Mutations in a minibinder against a Burkholderiales DUF4402 domain-containing protein

The starting design is a helical minibinder of 63 residues, set against a site of strands and loops on a DUF4402 domain-containing protein from Burkholderiales.

Target: MNRNSRLLSIAFLLLGASLHPAAQAQTPVTKLPQGLTVKWLNTLTISPSSAVAGTKFTGTVKLARPAASDMQVSLGLDGAQATEGIGFVLNGVVMPPFVKVLAGQDRAAFTVTTSGSVAKIRSKTFTARAYYGSESLAASFTVNWLATR

Starting design: DYVNPDEMSDEELEEAGLDPEMIEEMKKSDVGRIILSYLRKAKNDPRKRRIYIKELIRLYNEQ

Predicted complex (target, then binder):
């Protein structure tokens, strides 16, 4: 785990050099694929997809390939502003602002924490998002608050 | 008694305007404890304190 700027520079050069390329410049037709950036994000899952409030949901960001260096994947929660330091707070749900995938790994987990006493008798579906560069993914999860007896 | 001089005590939280009943209720939930933890650490940052107090009050009123 080192200074990210040096690792990023190396990764940028390697990725930008790639990989496919030059041989195809002579081919008559071509290569729409040539302009594509490397895809990093594969899936975002939230598990369970529905649970009673007070449950901690586990979010998992999975990459399409192992991280070349430590990667910070930004997170979002629809309808929430980022609360400095905490991440996203909405209706008794707290989600961190990012997750780090360590170099050599292809995924990382984060916790979505929910309050057991918010909104006495309702269910709400939230949408979580993961971002990296221009890529984004979405996953939904539902929190059910217990009714007052 | 645990005292972290870099964090607000419960007495300091009360002086900042939180009712003791609200403080105790927020300790009962994981979300409440998370927001309380951030508030205690914002002892020397009035802007963050206002943000976190607002979130605690919102959570408390939604119960």
């Amino acid at each position: 785990m080192n200074r990210n700027s040096r690792l990023l520079s190396i990764a940028f050069l390697l990725l930008g050099a790639s990989l496919h390329p030059a041989a195809q410049a002579q081919t008559p037709v071509t290569k729409l694929p040539q302009g594509l950036t490397v895809k990093w994000l594969n899936t975002l899952t939230i598990s369970p997809s529905s649970a009673v409030a007070g449950t901690k949901f586990t979010g998992t960001v999975k990459l399409a390939r192992p991280a070349a260096s430590d990667m910070q994947v930004s997170l979002g929660l629809d309808g929430a502003q980022a609360t400095e330091g905490i991440g996203f707070v909405l209706n008794g749900v707290v989600m961190p602002p990012f997750v780090k995938v360590l170099a050599g790994q292809d995924r990382a987990a984060f916790t979505v924490t929910t309050s057991g006493s918010v909104a006495k008798i309702r269910s709400k579906t939230f949408t979580a998002r993961a971002y990296y560069g221009s890529e984004s993914l979405a996953a939904s999860f539902t929190v059910n608050w217990l009714a007052t007896r | 008694d645990y005292v972290n001089p870099d964090e607000m005590s419960d007495e300091e939280l009360e002086e900042a305007g939180l009712d003791p009943e609200m403080i105790e209720e927020m300790k009962k939930s994981d979300v409440g404890r998370i927001i309380l933890s951030y508030l205690r650490k914002a002892k020397n940052d009035p802007r963050k304190r206002r943000i976190y107090i607002k979130e605690l009050i919102r959570l408390y009123n939604e119960q």

On the binder's third helix, D30 forms a salt bridge with target K56, V31 rests against target G92, V94 and T113 through S115, and I34 meets target T113. Binder Y38 lies on target G85 and I86, hydrogen bonding to the G85 backbone. On the fourth helix, R47 pairs with target E84, K48 leans against it, and Y52 bonds to its backbone while covering target T83 and I86.

All structures and outcomes here come from computation, with no assay behind them. Each trial mutates the parent, meaning the best design so far.

Introduced into the binder, E55→Q improves the predicted affinity. The glutamate, on the fourth helix, only grazes target T83 and V89, whereas glutamine hydrogen bonds to T83 and settles against V89. A neutral amide probably suits this spot because it can donate a hydrogen bond and costs less to bury. The mutation is kept.

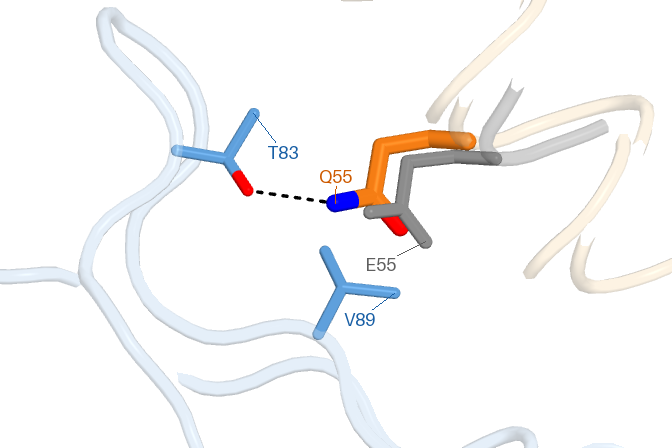
Binder E55→Q with target T83 and V89, the old side chain in gray, the new in orange and target residues in blue. Only one of the repeated predictions is pictured each time, with dashes for its possible hydrogen bonds; some don't hold up in repeat predictions, and the text doesn't count them.

Carrying S29→D and N61→E, the binder is predicted to interact more strongly than the parent. The loop serine hardly reaches target S115, but aspartate bonds to S115 and the target G116 backbone and lies against target S117. Position 61 gives up a backbone bond to target K120, and binder V31 leaves target G92. The aspartate is the likelier contributor, though it is not tested alone. Both mutations carry forward.

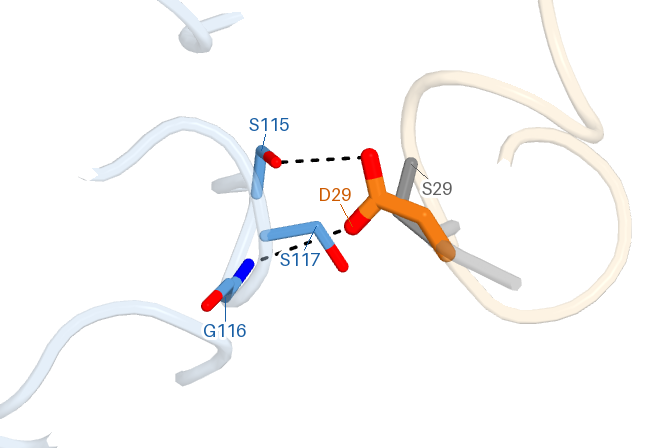
Binder S29→D with target S115, G116 and S117.

The complex with D29→Q, Y38→M and Y52→F is predicted to be far looser, and no reliable pose emerges. The mutations alter the aspartate that holds the target's S115 loop and remove both tyrosine hydroxyls, which can bond to the backbone of target E84 and G85. Any of these could be responsible, and the parent stays.

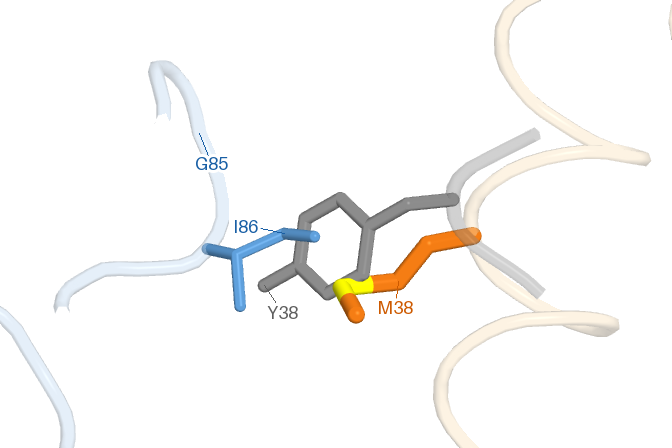
Binder Y38→M overlaid on the parent's pose, with target G85 and I86.

Together, D29→R, R47→M and Q55→E sharply reduce the predicted affinity, leaving the binder's placement uncertain. They reverse the charge facing target S115, remove the partner of target E84 and undo the gain at target T83. The starting design docks with E55, so the other two are more suspect. None is kept.

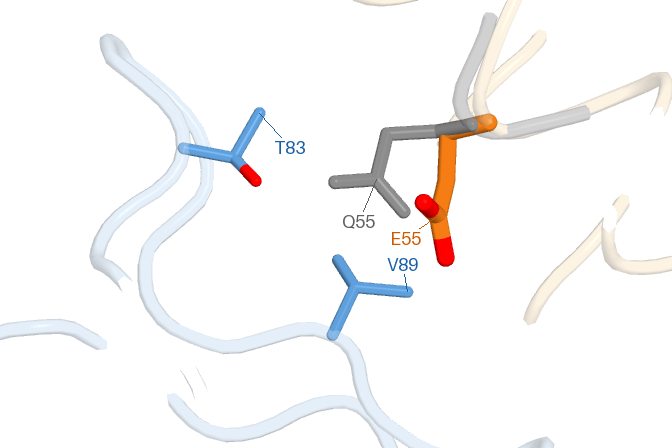
Binder Q55→E overlaid on the parent's pose, with target T83 and V89.

With R47→Y, the modelled interaction is weaker than the parent's. Arginine forms a salt bridge with target E84, while tyrosine finds no lasting contact. This lone mutation suggests that the charge pair matters, and R47 stays.

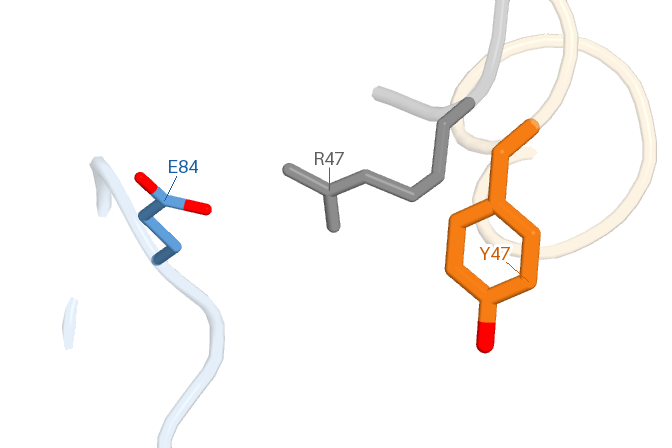
Binder R47→Y with target E84.

The complex bearing I35→V, K48→G and L59→F is expected to be much looser, with no dependable pose. In the parent, these residues touch target I86, E84 and V89, respectively. Valine shortens one contact, glycine removes another and may destabilize the helix, and phenylalanine may crowd the third. Their effects cannot be separated, and all are dropped.

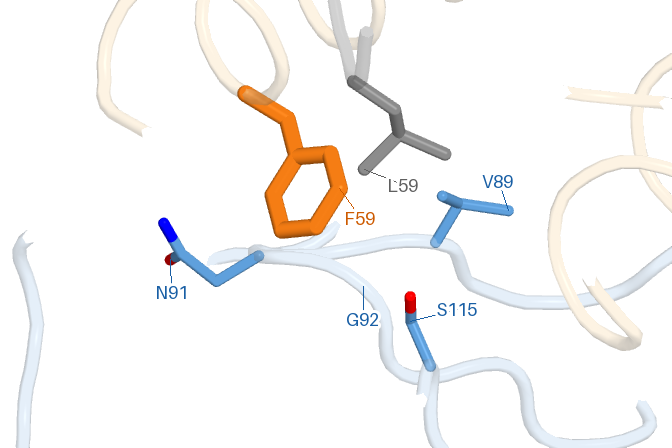
Binder L59→F with target V89, N91, G92 and S115.

Introducing Y60→K raises the predicted affinity. The tyrosine, late in the fourth helix, lies against target V118, yet the lysine has no stable target contact. Binder E62 gains contact with target N91, while D29 loses its bond to the target G116 backbone. The contacts do not clearly explain the gain. K60 joins the parent.

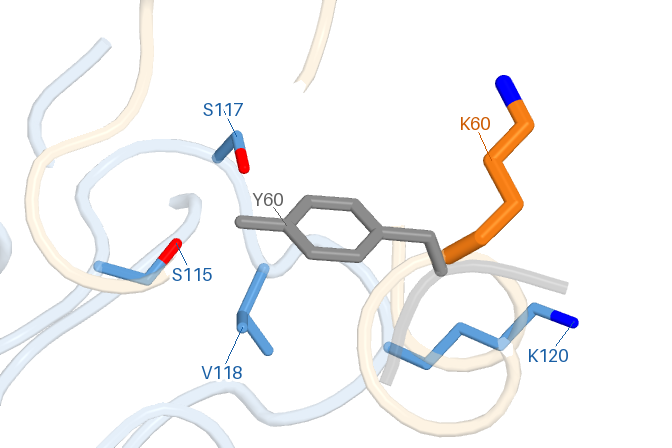
Binder Y60→K with target S115, S117, V118 and K120.

Carrying I34→D, E62→L and Q63→L, the binder forms a weaker predicted interaction. I34 lies on target V94 and T113, but aspartate only brushes T113. The tail leucines add contacts with target I121 and V118 while giving up hydrogen bonds to target N91 and S117, and binder D29 gains backbone partners in the S115 loop. A charge beside nonpolar V94 is a plausible cost, as are the lost tail bonds. The parent is unchanged.

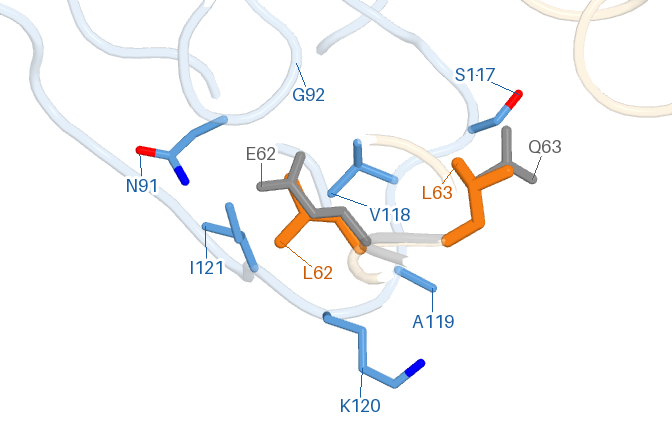
Binder E62→L and Q63→L with target N91, G92 and S117 through I121.

The modelled complex with D29→N and E61→P is far looser. Asparagine still bonds to target S115 and reaches the target S117 backbone. Proline, which cannot donate a backbone hydrogen bond, loses the link to target K120, and neighboring binder E62 lets go of target N91 and V118. Binder V31 gains target G92 and V93. A distorted helix end or the lost charge could be the cause, and neither mutation is retained.

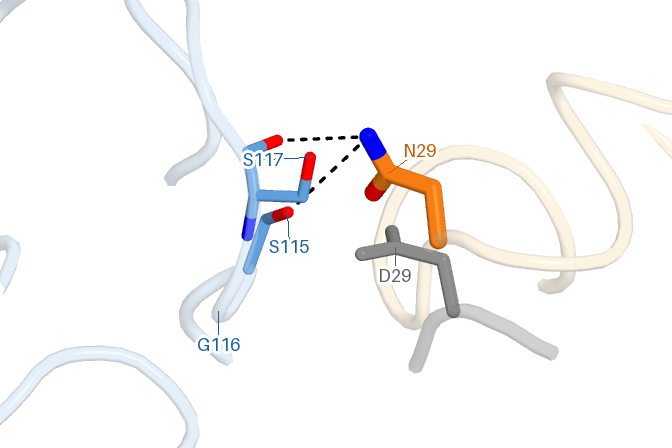
Binder D29→N with target S115, G116 and S117.

On its own, V31→W greatly lowers the predicted affinity, and the binder has no credible pose. Valine fits against target V94 and T113 through S115, where there is probably no room for an indole ring. V31 stays.

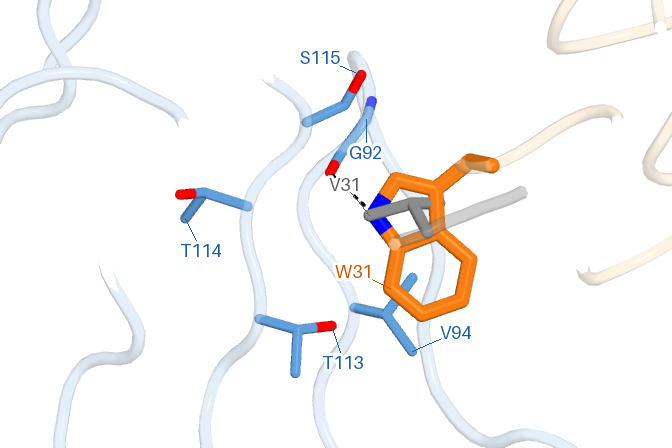
Binder V31→W with target G92, V94, T113, T114 and S115.

With D29→N and I35→M, the computed interaction is much weaker than the parent's. Here asparagine merely skims the target loop, losing the bonds to S115 and S117, while methionine keeps the contact with target I86. Binder I34, Q55 and E61 also lose contacts, though V31 and E62 gain some. Two poor results with N29 point toward a need for the carboxylate, without isolating it. Both mutations are discarded.

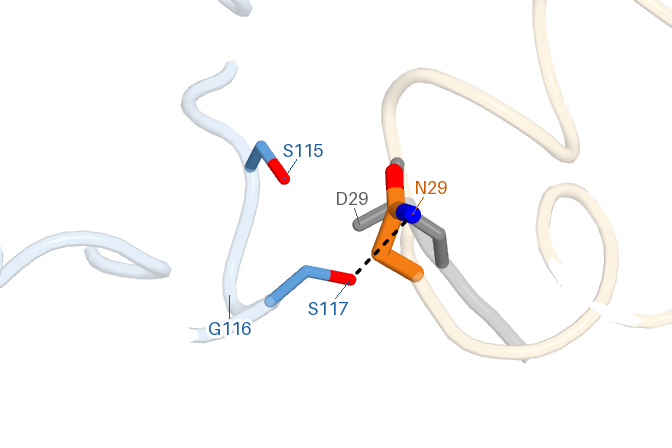
Binder D29→N with target S115, G116 and S117.

The complex bearing I34→L, I35→P and R47→K is predicted to be far looser and cannot be placed with confidence. The isoleucines normally cover target V94, T113 and I86, and R47 pairs with target E84. Leucine and lysine are conservative substitutions, so a proline breaking the third helix is the leading suspect. The parent stands.

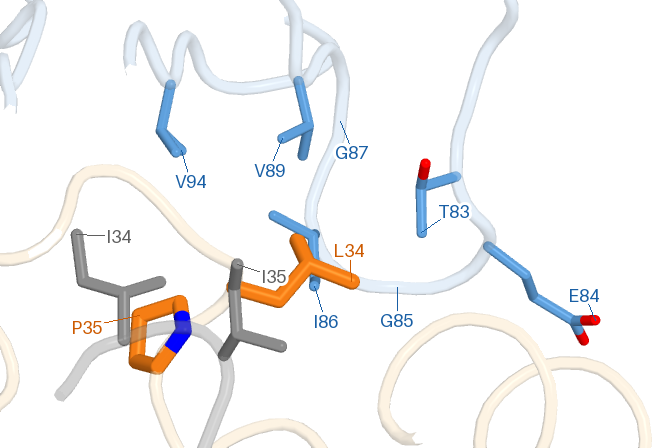
Binder I34→L and I35→P overlaid on the parent's pose, with target T83 through G87, V89 and V94.

Introduced together, K48→E and E62→M severely compromise the predicted affinity, and no convincing pose remains. The first puts a negative charge where lysine touches target E84, and the second removes a side chain that can bond to target N91. Repulsion from E84 is a reasonable but untested explanation. Neither is kept.

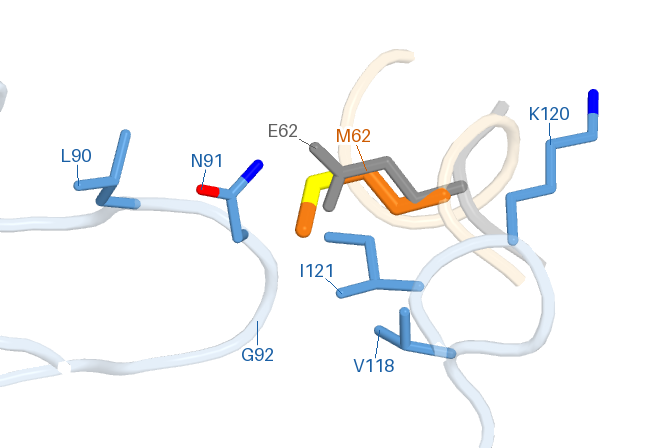
Binder E62→M overlaid on the parent's pose, with target L90, N91, G92, V118, K120 and I121.

Carrying L59→K and E62→Q, the binder is expected to interact more weakly. Lysine bonds to target S115 and S117, a region the leucine barely reaches. Glutamine, however, loses the bonds that position 62 makes to target N91 and the A119 and K120 backbone. The new bonds may not repay that loss or the cost of burying a charge, and the parent remains.

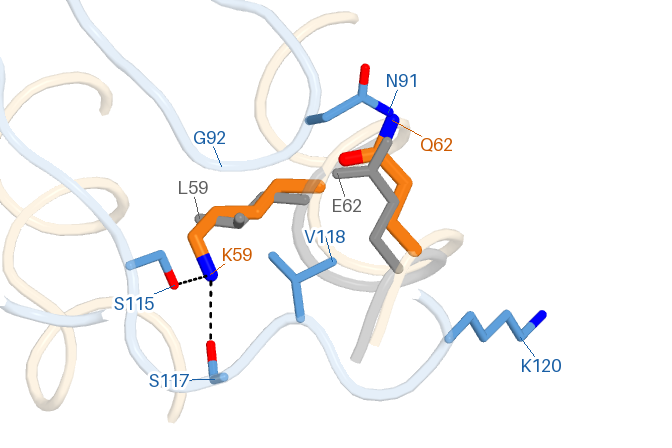
Binder E62→Q and L59→K with target N91, G92, S115, S117, V118 and K120.

The complex with E61→Q is predicted to be about as tight as the parent's. Both residues bond to target K120 through the binder backbone, so the side chain's charge appears to matter little. E61 stays.

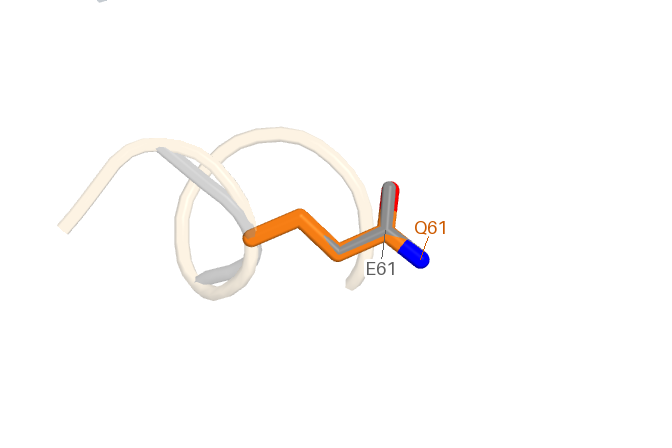
Binder E61→Q, with no target residue near enough to be drawn.

With E61→L, E62→G and Q63→M, the predicted affinity improves. Position 61 leaves target K120, and the tail trades its contacts with target S117 through K120 for backbone bonds from G62 and M63 to target N91. Binder D29 adds bonds to the target G116 and S117 backbone and touches V118, while binder I35 leaves target I86. Glycine's flexibility may allow this rearrangement, but the credit belongs to the set, and all three are kept.

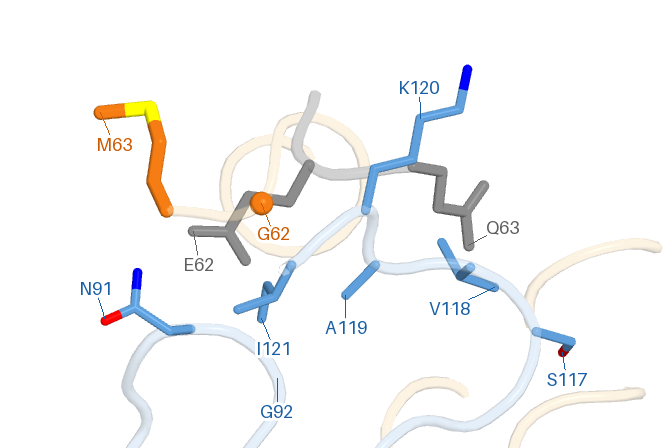
Binder E62→G and Q63→M with target N91, G92 and S117 through I121.

This is the best design overall. Relative to the start it carries S29→D, E55→Q, Y60→K, N61→L, E62→G and Q63→M, and it is predicted to bind far better, with a confidently modelled interface.

Final design: DYVNPDEMSDEELEEAGLDPEMIEEMKKDDVGRIILSYLRKAKNDPRKRRIYIKQLIRLKLGM

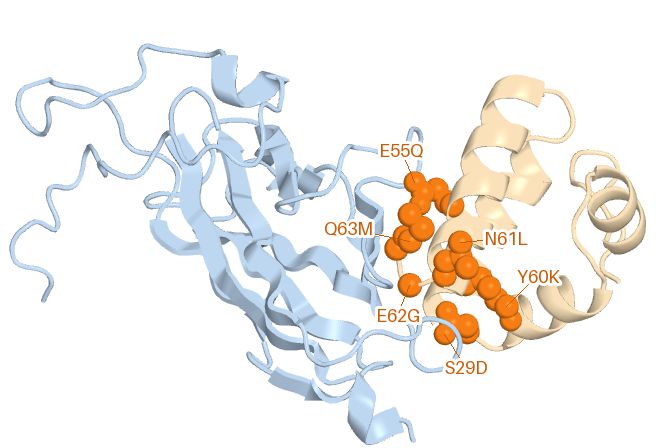
The final complex, with the target in pale blue, the binder in pale orange and side chains that differ from the start as orange spheres.

The predictions favor a binder that holds both target loops with polar groups. At one, R47 pairs with target E84 and neutral Q55 bonds to target T83, each supported by a single mutation. At the other, D29 bonds to target S115 through S117, a preference drawn only from combined mutations. Between them, compact V31 and nonpolar I34 cover target V94 and T113. Binder D30 with target K56, and Y38 and Y52 along target T83 through I86, persist from the start but are never tested singly. In the final model, binder E25, M26 and L59 surround target V118, and a flexible tail meets target N91 through its backbone. Lysine does better than tyrosine at binder position 60, for unclear reasons.

The predictions argue most directly against a bulky ring at binder position 31 and an uncharged replacement for R47. Less certainly, they disfavor replacing D29, putting proline in the contacting helices, and placing acidic side chains at position 34 or 48.